# A nanobody interface with a Fusibacter tautomerase domain

The starting design is a 115-residue nanobody (VHH) that sits against a largely helical surface of a 4-oxalocrotonate tautomerase domain-containing protein from Fusibacter. All structures here are predictions, and every binding outcome is inferred from them rather than measured.

Target sequence: MPHIIIKGASEEHVKEISKTLVKPMAEIIKCPEDHITIEYLPTVFYQNGVAGQGAYPFVSIQWFKRDETTCKQVSELFNAFFIQKKYAENAVIFTDLIPTYYFENGQHF

Starting nanobody sequence: QVQLVESGGGLVQAGGSLRLSCAASGFTELPIFEAWYRQAPGKEREWVAAIIVISDSTKYADSVKGRFTISRDNAKNTVYLQMNSLKPEDTAVYYCYVLYDDEYWGQGTQVTVSA

The two are predicted to dock like this:
């Protein structure tokens, strides 16, 4: 159940990610495509007290733990996309969900 | 104009080998992601192998791991699937998949593995 939140990239690029990266990502993760959720989070970045400075694509992925190779390949997929879109840098982070603390419709895993 | 040309399919006995090729033209940059899919009669198309082009990272379906190898030649802009130790269960139409700014599919090449 990968939950993906994207900051610091344009909404248009996040829309494109939802159309084109979900299939490759699902193959890498070995999960159904409809388990992957993509959210755009409009964010104001600050640097030295100035709004709108220091932005870069920042991808947060919450999922049930995968091995390091899977994490690396997912991060490489996003990196390839952001390089193609001419972003100078990007970050992808992974947060492991704990099944007994994850509830869907009042039931945990 | 983007074109994908698949080749290398055919009839082979169980235990044999084939090498599939997918040559891409009409692109000015390297693709993001390349993969091979297959579809047996009466079944859904399934993923077989993938490569993230910029990093040469590969991943395989469990059913082919250790037998199949995906690779690419950047100079020829061609992705390959080396299929060894073929089984009758590998019989399918094999499709090349390329992700650029959009996804592109090859026309498919038949692989038939006789017992």

Numbering is sequential along each chain and follows no antibody scheme. In CDR1, Ile32 rests against target Ala80, Phe81 and Gln84, and Phe33 against target Pro24, Ile28 and Leu77. In CDR2, Ile52 covers adjoining surface, Ser55 and Ser57 hydrogen-bond to target Glu76, and the Thr58 backbone bonds to target Gln73. Framework residues Tyr37, Trp47 and Asp62 engage the patch formed by target Glu27 and Lys30. In CDR3, Tyr97 meets target Lys23 and Leu99 meets target Thr20.

## CDR1 and CDR2 against the helices

Design 1 introduces p.Phe33Tyr, adding a hydroxyl to the ring that contacts target Pro24, Ile28 and Leu77. In silico, affinity improves over the starting design, and the substitution is carried forward. Tyr33 keeps Pro24 and Leu77 but leaves Ile28. Binder Ile54 gains target Ile83, while binder Ile52 and Lys59 lose their packing against target Ile28 and Lys30, respectively. The hydroxyl may suit the polar rim of this hydrophobic patch, but the contacts do not clearly explain the gain.

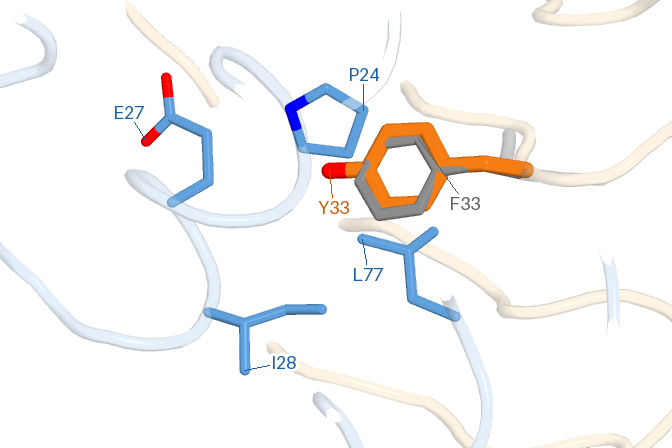
The p.Phe33Tyr site, with the old side chain in gray, the new one in orange, and target Pro24, Glu27, Ile28 and Leu77 in blue. Here and below, any dashes link polar atoms that lie close in one sampled model; only those that persist from model to model count as bonds in the text.

Design 2 combines p.Ile32Leu and p.Ser57Asp, where the isoleucine contacts target Ala80, Phe81 and Gln84 and the serine bonds to target Glu76. The pair is worth a look because it is predicted to impair binding severely, and it is dropped. Leu32 keeps the same neighbors, while Asp57 trades the hydrogen bond for a salt bridge with target Lys72. A carboxylate near Glu76 may be unfavorable, although this design cannot separate the two substitutions.

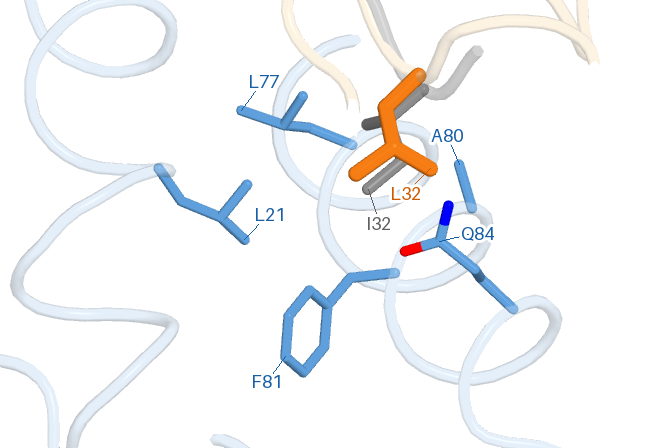
The p.Ile32Leu site with target Leu21, Leu77, Ala80, Phe81 and Gln84.

Design 3 makes p.Ser57Met alone, replacing the hydroxyl that bonds to target Glu76. We would expect weaker binding than for the best design so far, so Ser57 stays. Methionine lies along target Lys72, Gln73 and Glu76, and binder Ser55 also loses its bond to Glu76. Added packing seems a poor exchange for hydrogen bonds on this polar surface.

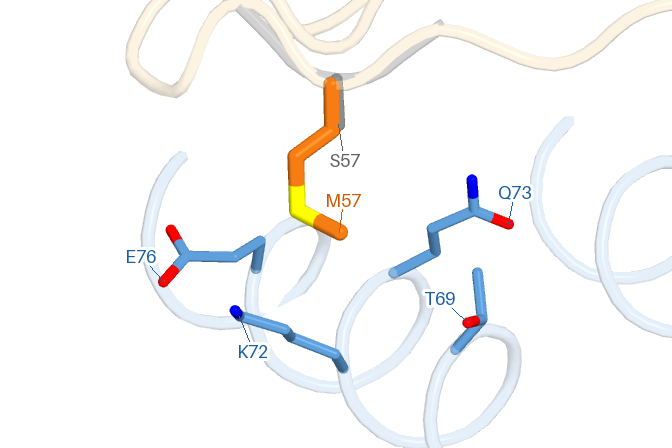
The p.Ser57Met site with target Thr69, Lys72, Gln73 and Glu76.

Design 4 pairs p.Ile32Leu with p.Ile54Val. Ile32 faces target Ala80, Phe81 and Gln84, and Ile54 touches target Ala80 and Ile83. Computed affinity falls far below that of the best design so far, and neither substitution is kept. Leu32 retains its partners, whereas the shorter Val54 reaches only Ala80. Either change could loosen the fit along this helix.

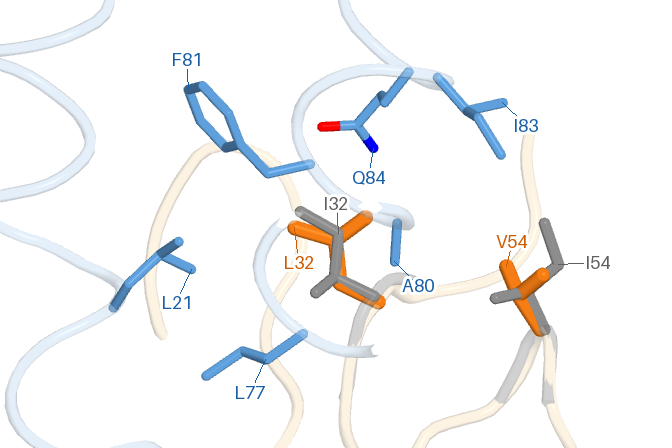
The p.Ile32Leu and p.Ile54Val sites with target residues including Ala80, Phe81, Ile83 and Gln84.

## Around target Phe81, Gln84 and Lys86

Design 5 carries p.Thr28Ser and p.Glu29Asp in CDR1. Thr28 has no persistent target contact, while Glu29 forms a salt bridge with target Lys86. The pair merits attention because it leaves predicted binding about the same, and it is not adopted. Neither new residue holds a lasting contact, which suggests that the salt bridge contributes little, as is common for exposed ion pairs.

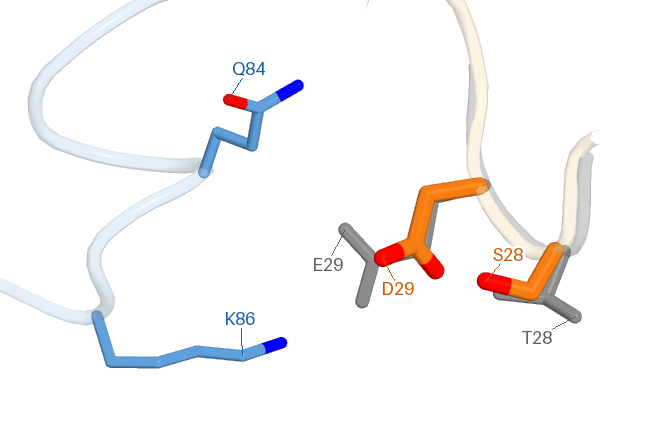
The p.Glu29Asp and p.Thr28Ser sites with target Gln84 and Lys86.

Design 6 applies p.Tyr100Phe to a CDR3 residue that only grazes target Gln84. We would expect binding on par with the best design so far, and Tyr100 remains. Phe100 makes a backbone hydrogen bond to Gln84, and the tyrosine hydroxyl appears dispensable.

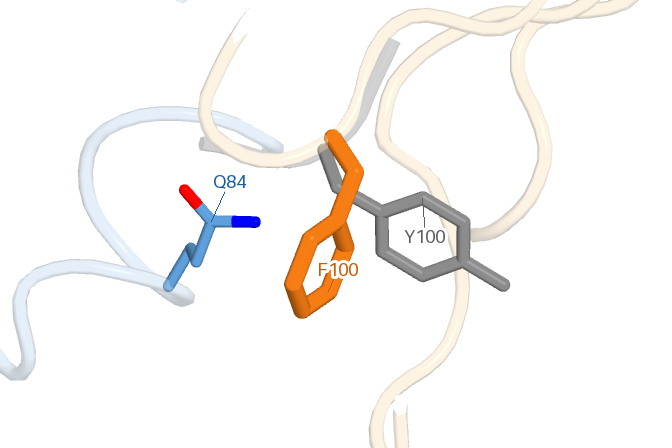
The p.Tyr100Phe site with target Gln84.

Design 7 isolates p.Ile32Leu, at the contact with target Ala80, Phe81 and Gln84. In silico, affinity declines relative to the best design so far, and Ile32 stays. Leucine touches the same residues, so the loss may reflect how its different branching fits them. The decline is smaller than in designs 2 and 4, suggesting that the accompanying substitutions there carry costs of their own.

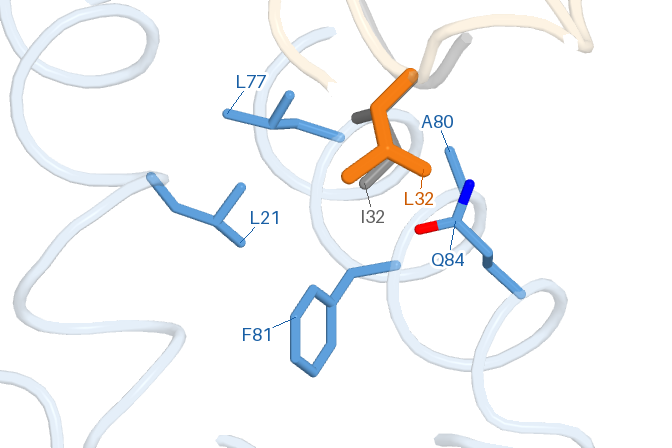
The p.Ile32Leu site among target Leu21, Leu77, Ala80, Phe81 and Gln84.

Design 8 uses p.Ile32Val to shorten the same side chain beside target Ala80, Phe81 and Gln84. The substitution is informative because it impairs modelled binding, and it is set aside. Valine preserves both the partners and the beta branch of isoleucine. Taken with the leucine result, this suggests that the site responds to both volume and shape.

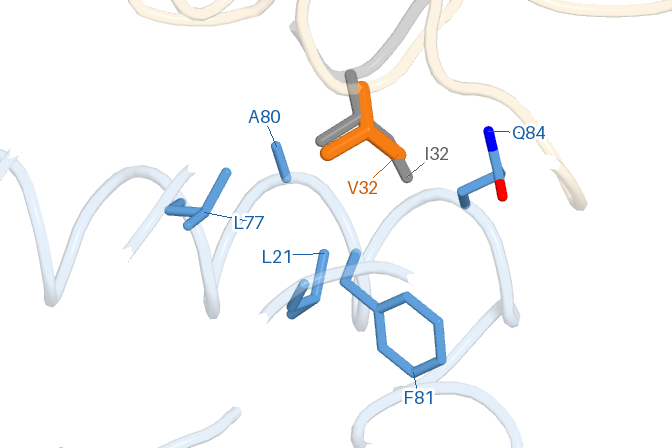
The p.Ile32Val site with target Leu21, Leu77, Ala80, Phe81 and Gln84.

## The patch at target Pro24 and Leu77

Design 9 combines the reversion p.Tyr33Phe with p.Ser57Asn. Tyr33 rests on target Pro24 and Leu77, and Ser57 bonds to target Glu76. We would expect much weaker binding than for the best design so far, and the pair is discarded. The nanobody cannot be placed reliably, so no new contacts can be read. Phe33 supports a defined interface in the starting design, which hints that Asn57 adds to the loss.

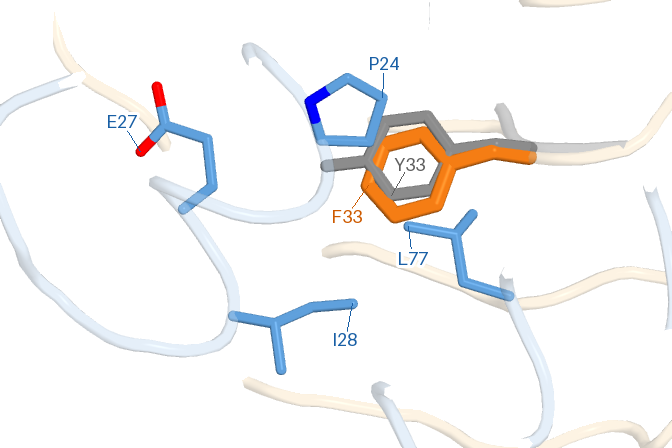
The p.Tyr33Phe site with target Pro24, Glu27, Ile28 and Leu77.

Design 10 introduces p.Tyr33Arg, exchanging the ring on target Pro24 and Leu77 for a flexible, charged chain. Computed affinity drops sharply relative to the best design so far, and Tyr33 is retained. The binding geometry becomes uncertain. A positive charge probably suits this nonpolar patch poorly, even with target Glu27 nearby.

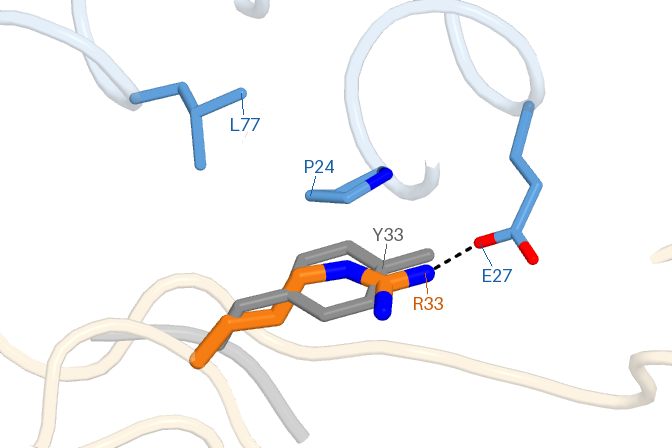
The p.Tyr33Arg site with target Pro24, Glu27 and Leu77.

Design 11 makes p.Tyr33Ala, leaving a methyl group where the ring meets target Pro24 and Leu77. It is worth a look because it greatly impairs predicted binding, and it is not kept. Again, no dependable arrangement of the complex emerges. Because alanine adds no charge, losing the large side chain appears sufficient to undermine the interface.

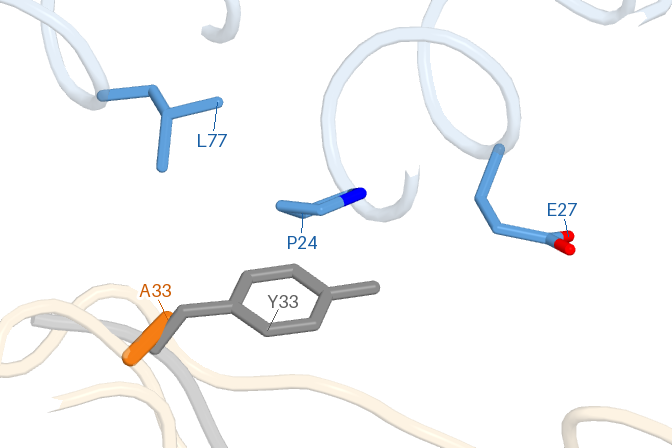
The p.Tyr33Ala site with target Pro24, Glu27 and Leu77.

## The interface rim

Design 12 joins p.Glu29Asp to p.Tyr100Asp. Glu29 pairs with target Lys86, and Tyr100 lightly brushes target Gln84. In silico, affinity is lower than for the best design so far, and both substitutions are dropped. Asp29 has no stable partner, while Asp100 hydrogen-bonds to Gln84. Since design 5 tolerates Asp29, the lost ring or added charge at position 100 is the likelier cause, although it is not tested alone.

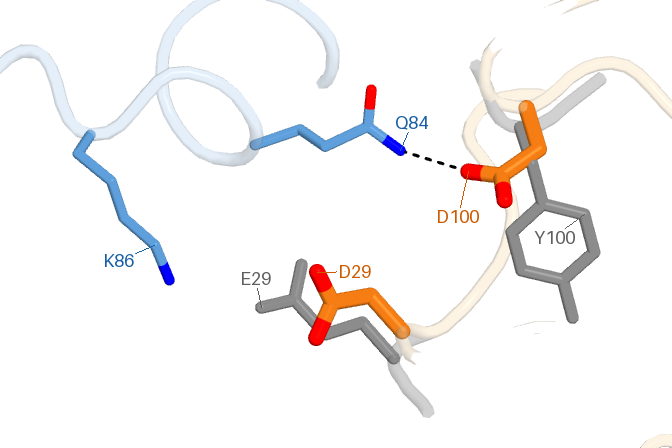
The p.Tyr100Asp and p.Glu29Asp sites with target Gln84 and Lys86.

Design 13 carries p.Ile54Leu in CDR2 and p.Asp102Thr in CDR3. Ile54 contacts target Ala80 and Ile83, while Asp102 only skims target Thr20. The pair merits attention because it improves predicted binding over the best design so far, and both substitutions are carried forward alongside Tyr33. Leu54 touches only Ala80, and Thr102 remains marginal at Thr20, so the contacts do not explain the gain. A better leucine fit or one less negative charge could help, but neither substitution can be credited individually.

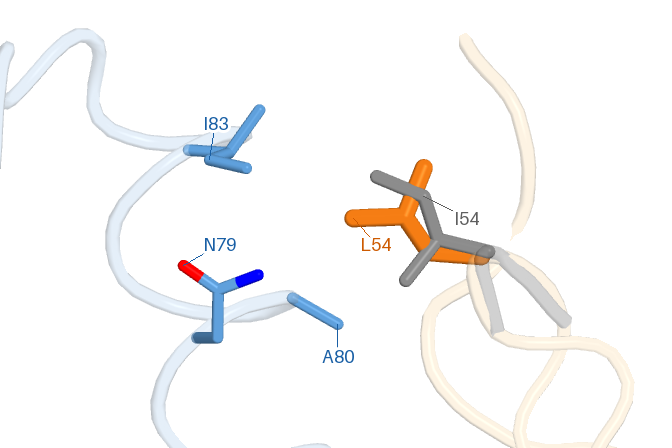
The p.Ile54Leu site with target Asn79, Ala80 and Ile83.

Design 14 makes p.Leu30Trp in CDR1 and p.Tyr100Asn in CDR3, replacing two residues that scarcely reach target Gln84. We would expect weaker binding than for the best design so far, and neither is adopted. Trp30 makes a backbone hydrogen bond to Gln84, Asn100 also bonds to it, and binder Glu29 settles against it. Binder Lys59 gains a bond to the backbone of target Ile28. These additions may not repay the cost of shedding water, accommodating tryptophan or losing the ring at position 100.

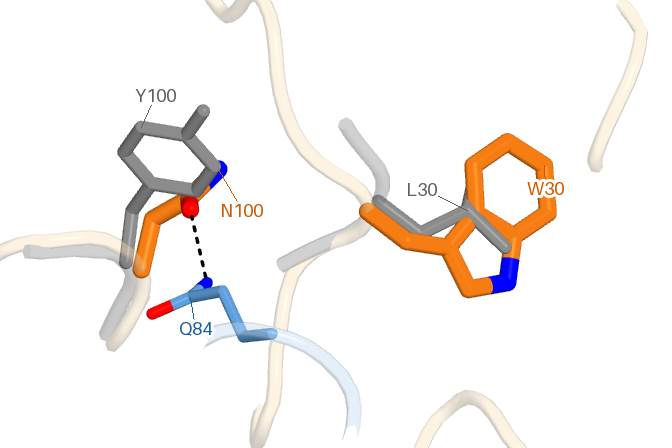
The p.Tyr100Asn and p.Leu30Trp sites with target Gln84.

## Around target Glu76 and Leu77

Design 15 combines p.Tyr33Trp and p.Leu54Met. Tyr33 lies against target Pro24 and Leu77, and Leu54 against target Ala80. Computed affinity declines relative to the best design so far, and the pair is set aside. Both new residues keep those partners, with Trp33 adding target Glu27 and Ile28 and Met54 adding target Ile83. The larger ring may crowd the site, or the flexible methionine may be costly to hold in place.

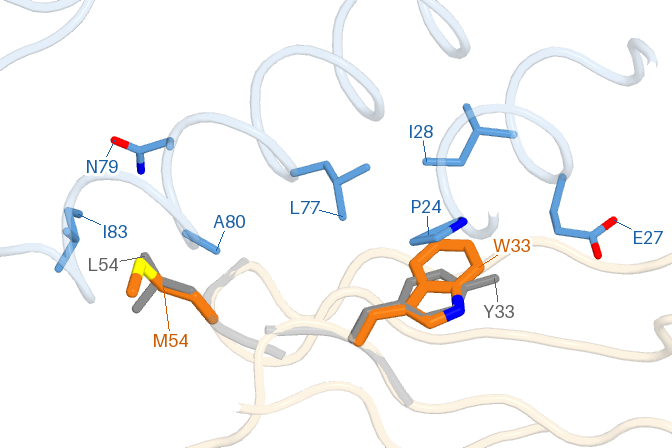
The p.Tyr33Trp and p.Leu54Met sites with target residues including Pro24, Glu27, Ile28, Leu77, Ala80 and Ile83.

Design 16 introduces p.Tyr33Met, putting a nonaromatic hydrophobic chain at the contact with target Pro24 and Leu77. It is informative because it severely impairs modelled binding, and Tyr33 stays. Met33 holds Pro24 but loses Leu77, and binder Tyr97 loses target Lys23. Hydrophobicity alone seems insufficient where a flat, rigid ring can span two helices.

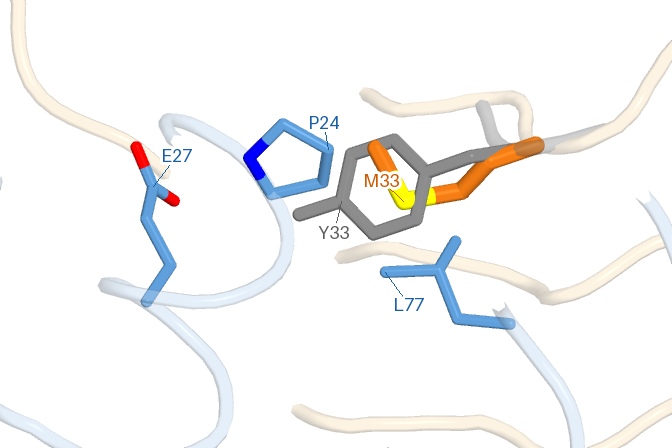
The p.Tyr33Met site with target Pro24, Glu27 and Leu77.

Design 17 applies p.Ser57Tyr to the serine that bonds to target Glu76. We would expect far weaker binding than for the best design so far, and Ser57 is retained. Tyr57 spreads over target Lys72, Gln73 and Glu76, and binder Lys59 gains hydrogen bonds to target Gln73 and the Ile28 backbone. As with methionine, however, the bonds from binder positions 55 and 57 to Glu76 disappear, suggesting that bulk disrupts this polar arrangement.

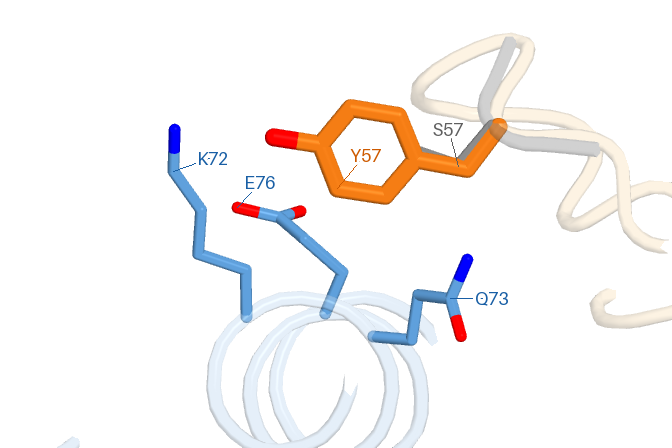
The p.Ser57Tyr site with target Lys72, Gln73 and Glu76.

Design 18 pairs p.Ser55Gly with p.Asp101Gly. Ser55 both touches and hydrogen-bonds to target Glu76, while Asp101 in CDR3 has only glancing contact with target Glu16 and Thr20. In silico, affinity falls far below that of the best design so far, and neither substitution is kept. Gly55 merely grazes target Lys72 and Glu76, and Gly101 remains peripheral. Binder Ser57 gains contact with target Gln73, and binder Lys59 bonds to the target Ile28 backbone. The missing serine hydroxyl is a plausible cause, although either glycine could also loosen its loop.

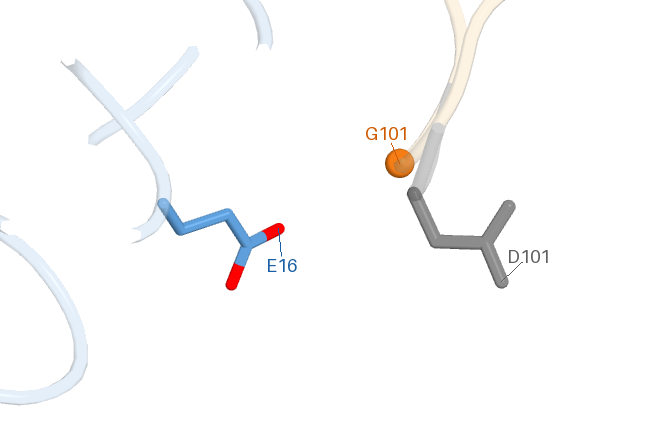
The p.Asp101Gly site with target Glu16.

## The interface as a whole

The best design overall is design 13, which carries p.Phe33Tyr, p.Ile54Leu and p.Asp102Thr. It is predicted to bind far better than the starting design, and its interface is modelled with confidence.

Final nanobody sequence: QVQLVESGGGLVQAGGSLRLSCAASGFTELPIYEAWYRQAPGKEREWVAAIIVLSDSTKYADSVKGRFTISRDNAKNTVYLQMNSLKPEDTAVYYCYVLYDTEYWGQGTQVTVSA

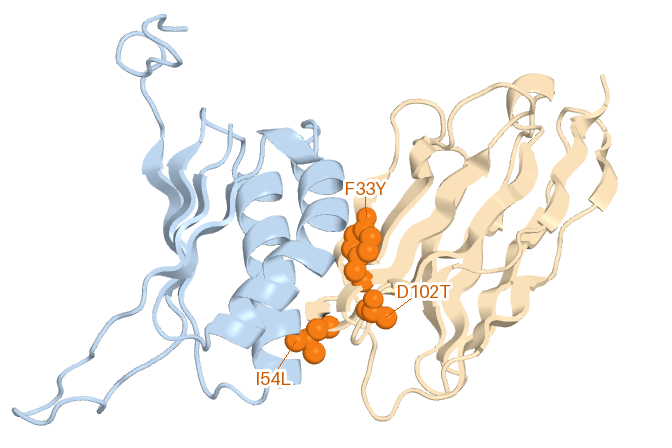
The whole final complex, with the target in pale blue, the binder in pale orange, and the side chains that differ from the start as orange spheres.

The predictions favor a closely fitted hydrophobic center in CDR1. Binder position 33 calls for an aromatic ring across target Pro24 and Leu77, with tyrosine preferred to phenylalanine and far ahead of alanine, arginine or methionine. Position 32 favors isoleucine over leucine or valine against target Ala80, Phe81 and Gln84. In CDR2, the predictions favor small hydrogen-bonding serines at positions 55 and 57 beside target Glu76, with the more direct evidence at 57.

At the rim, binder Leu54 and Thr102 are favored as a pair, position 100 accepts tyrosine or phenylalanine, and the salt bridge to target Lys86 appears optional. The framework contacts with target Glu27 and Lys30 are untested by substitution. The predictions argue against removing the ring at binder position 33, reshaping position 32, or adding bulk at position 57 at the expense of the hydrogen bonds to target Glu76.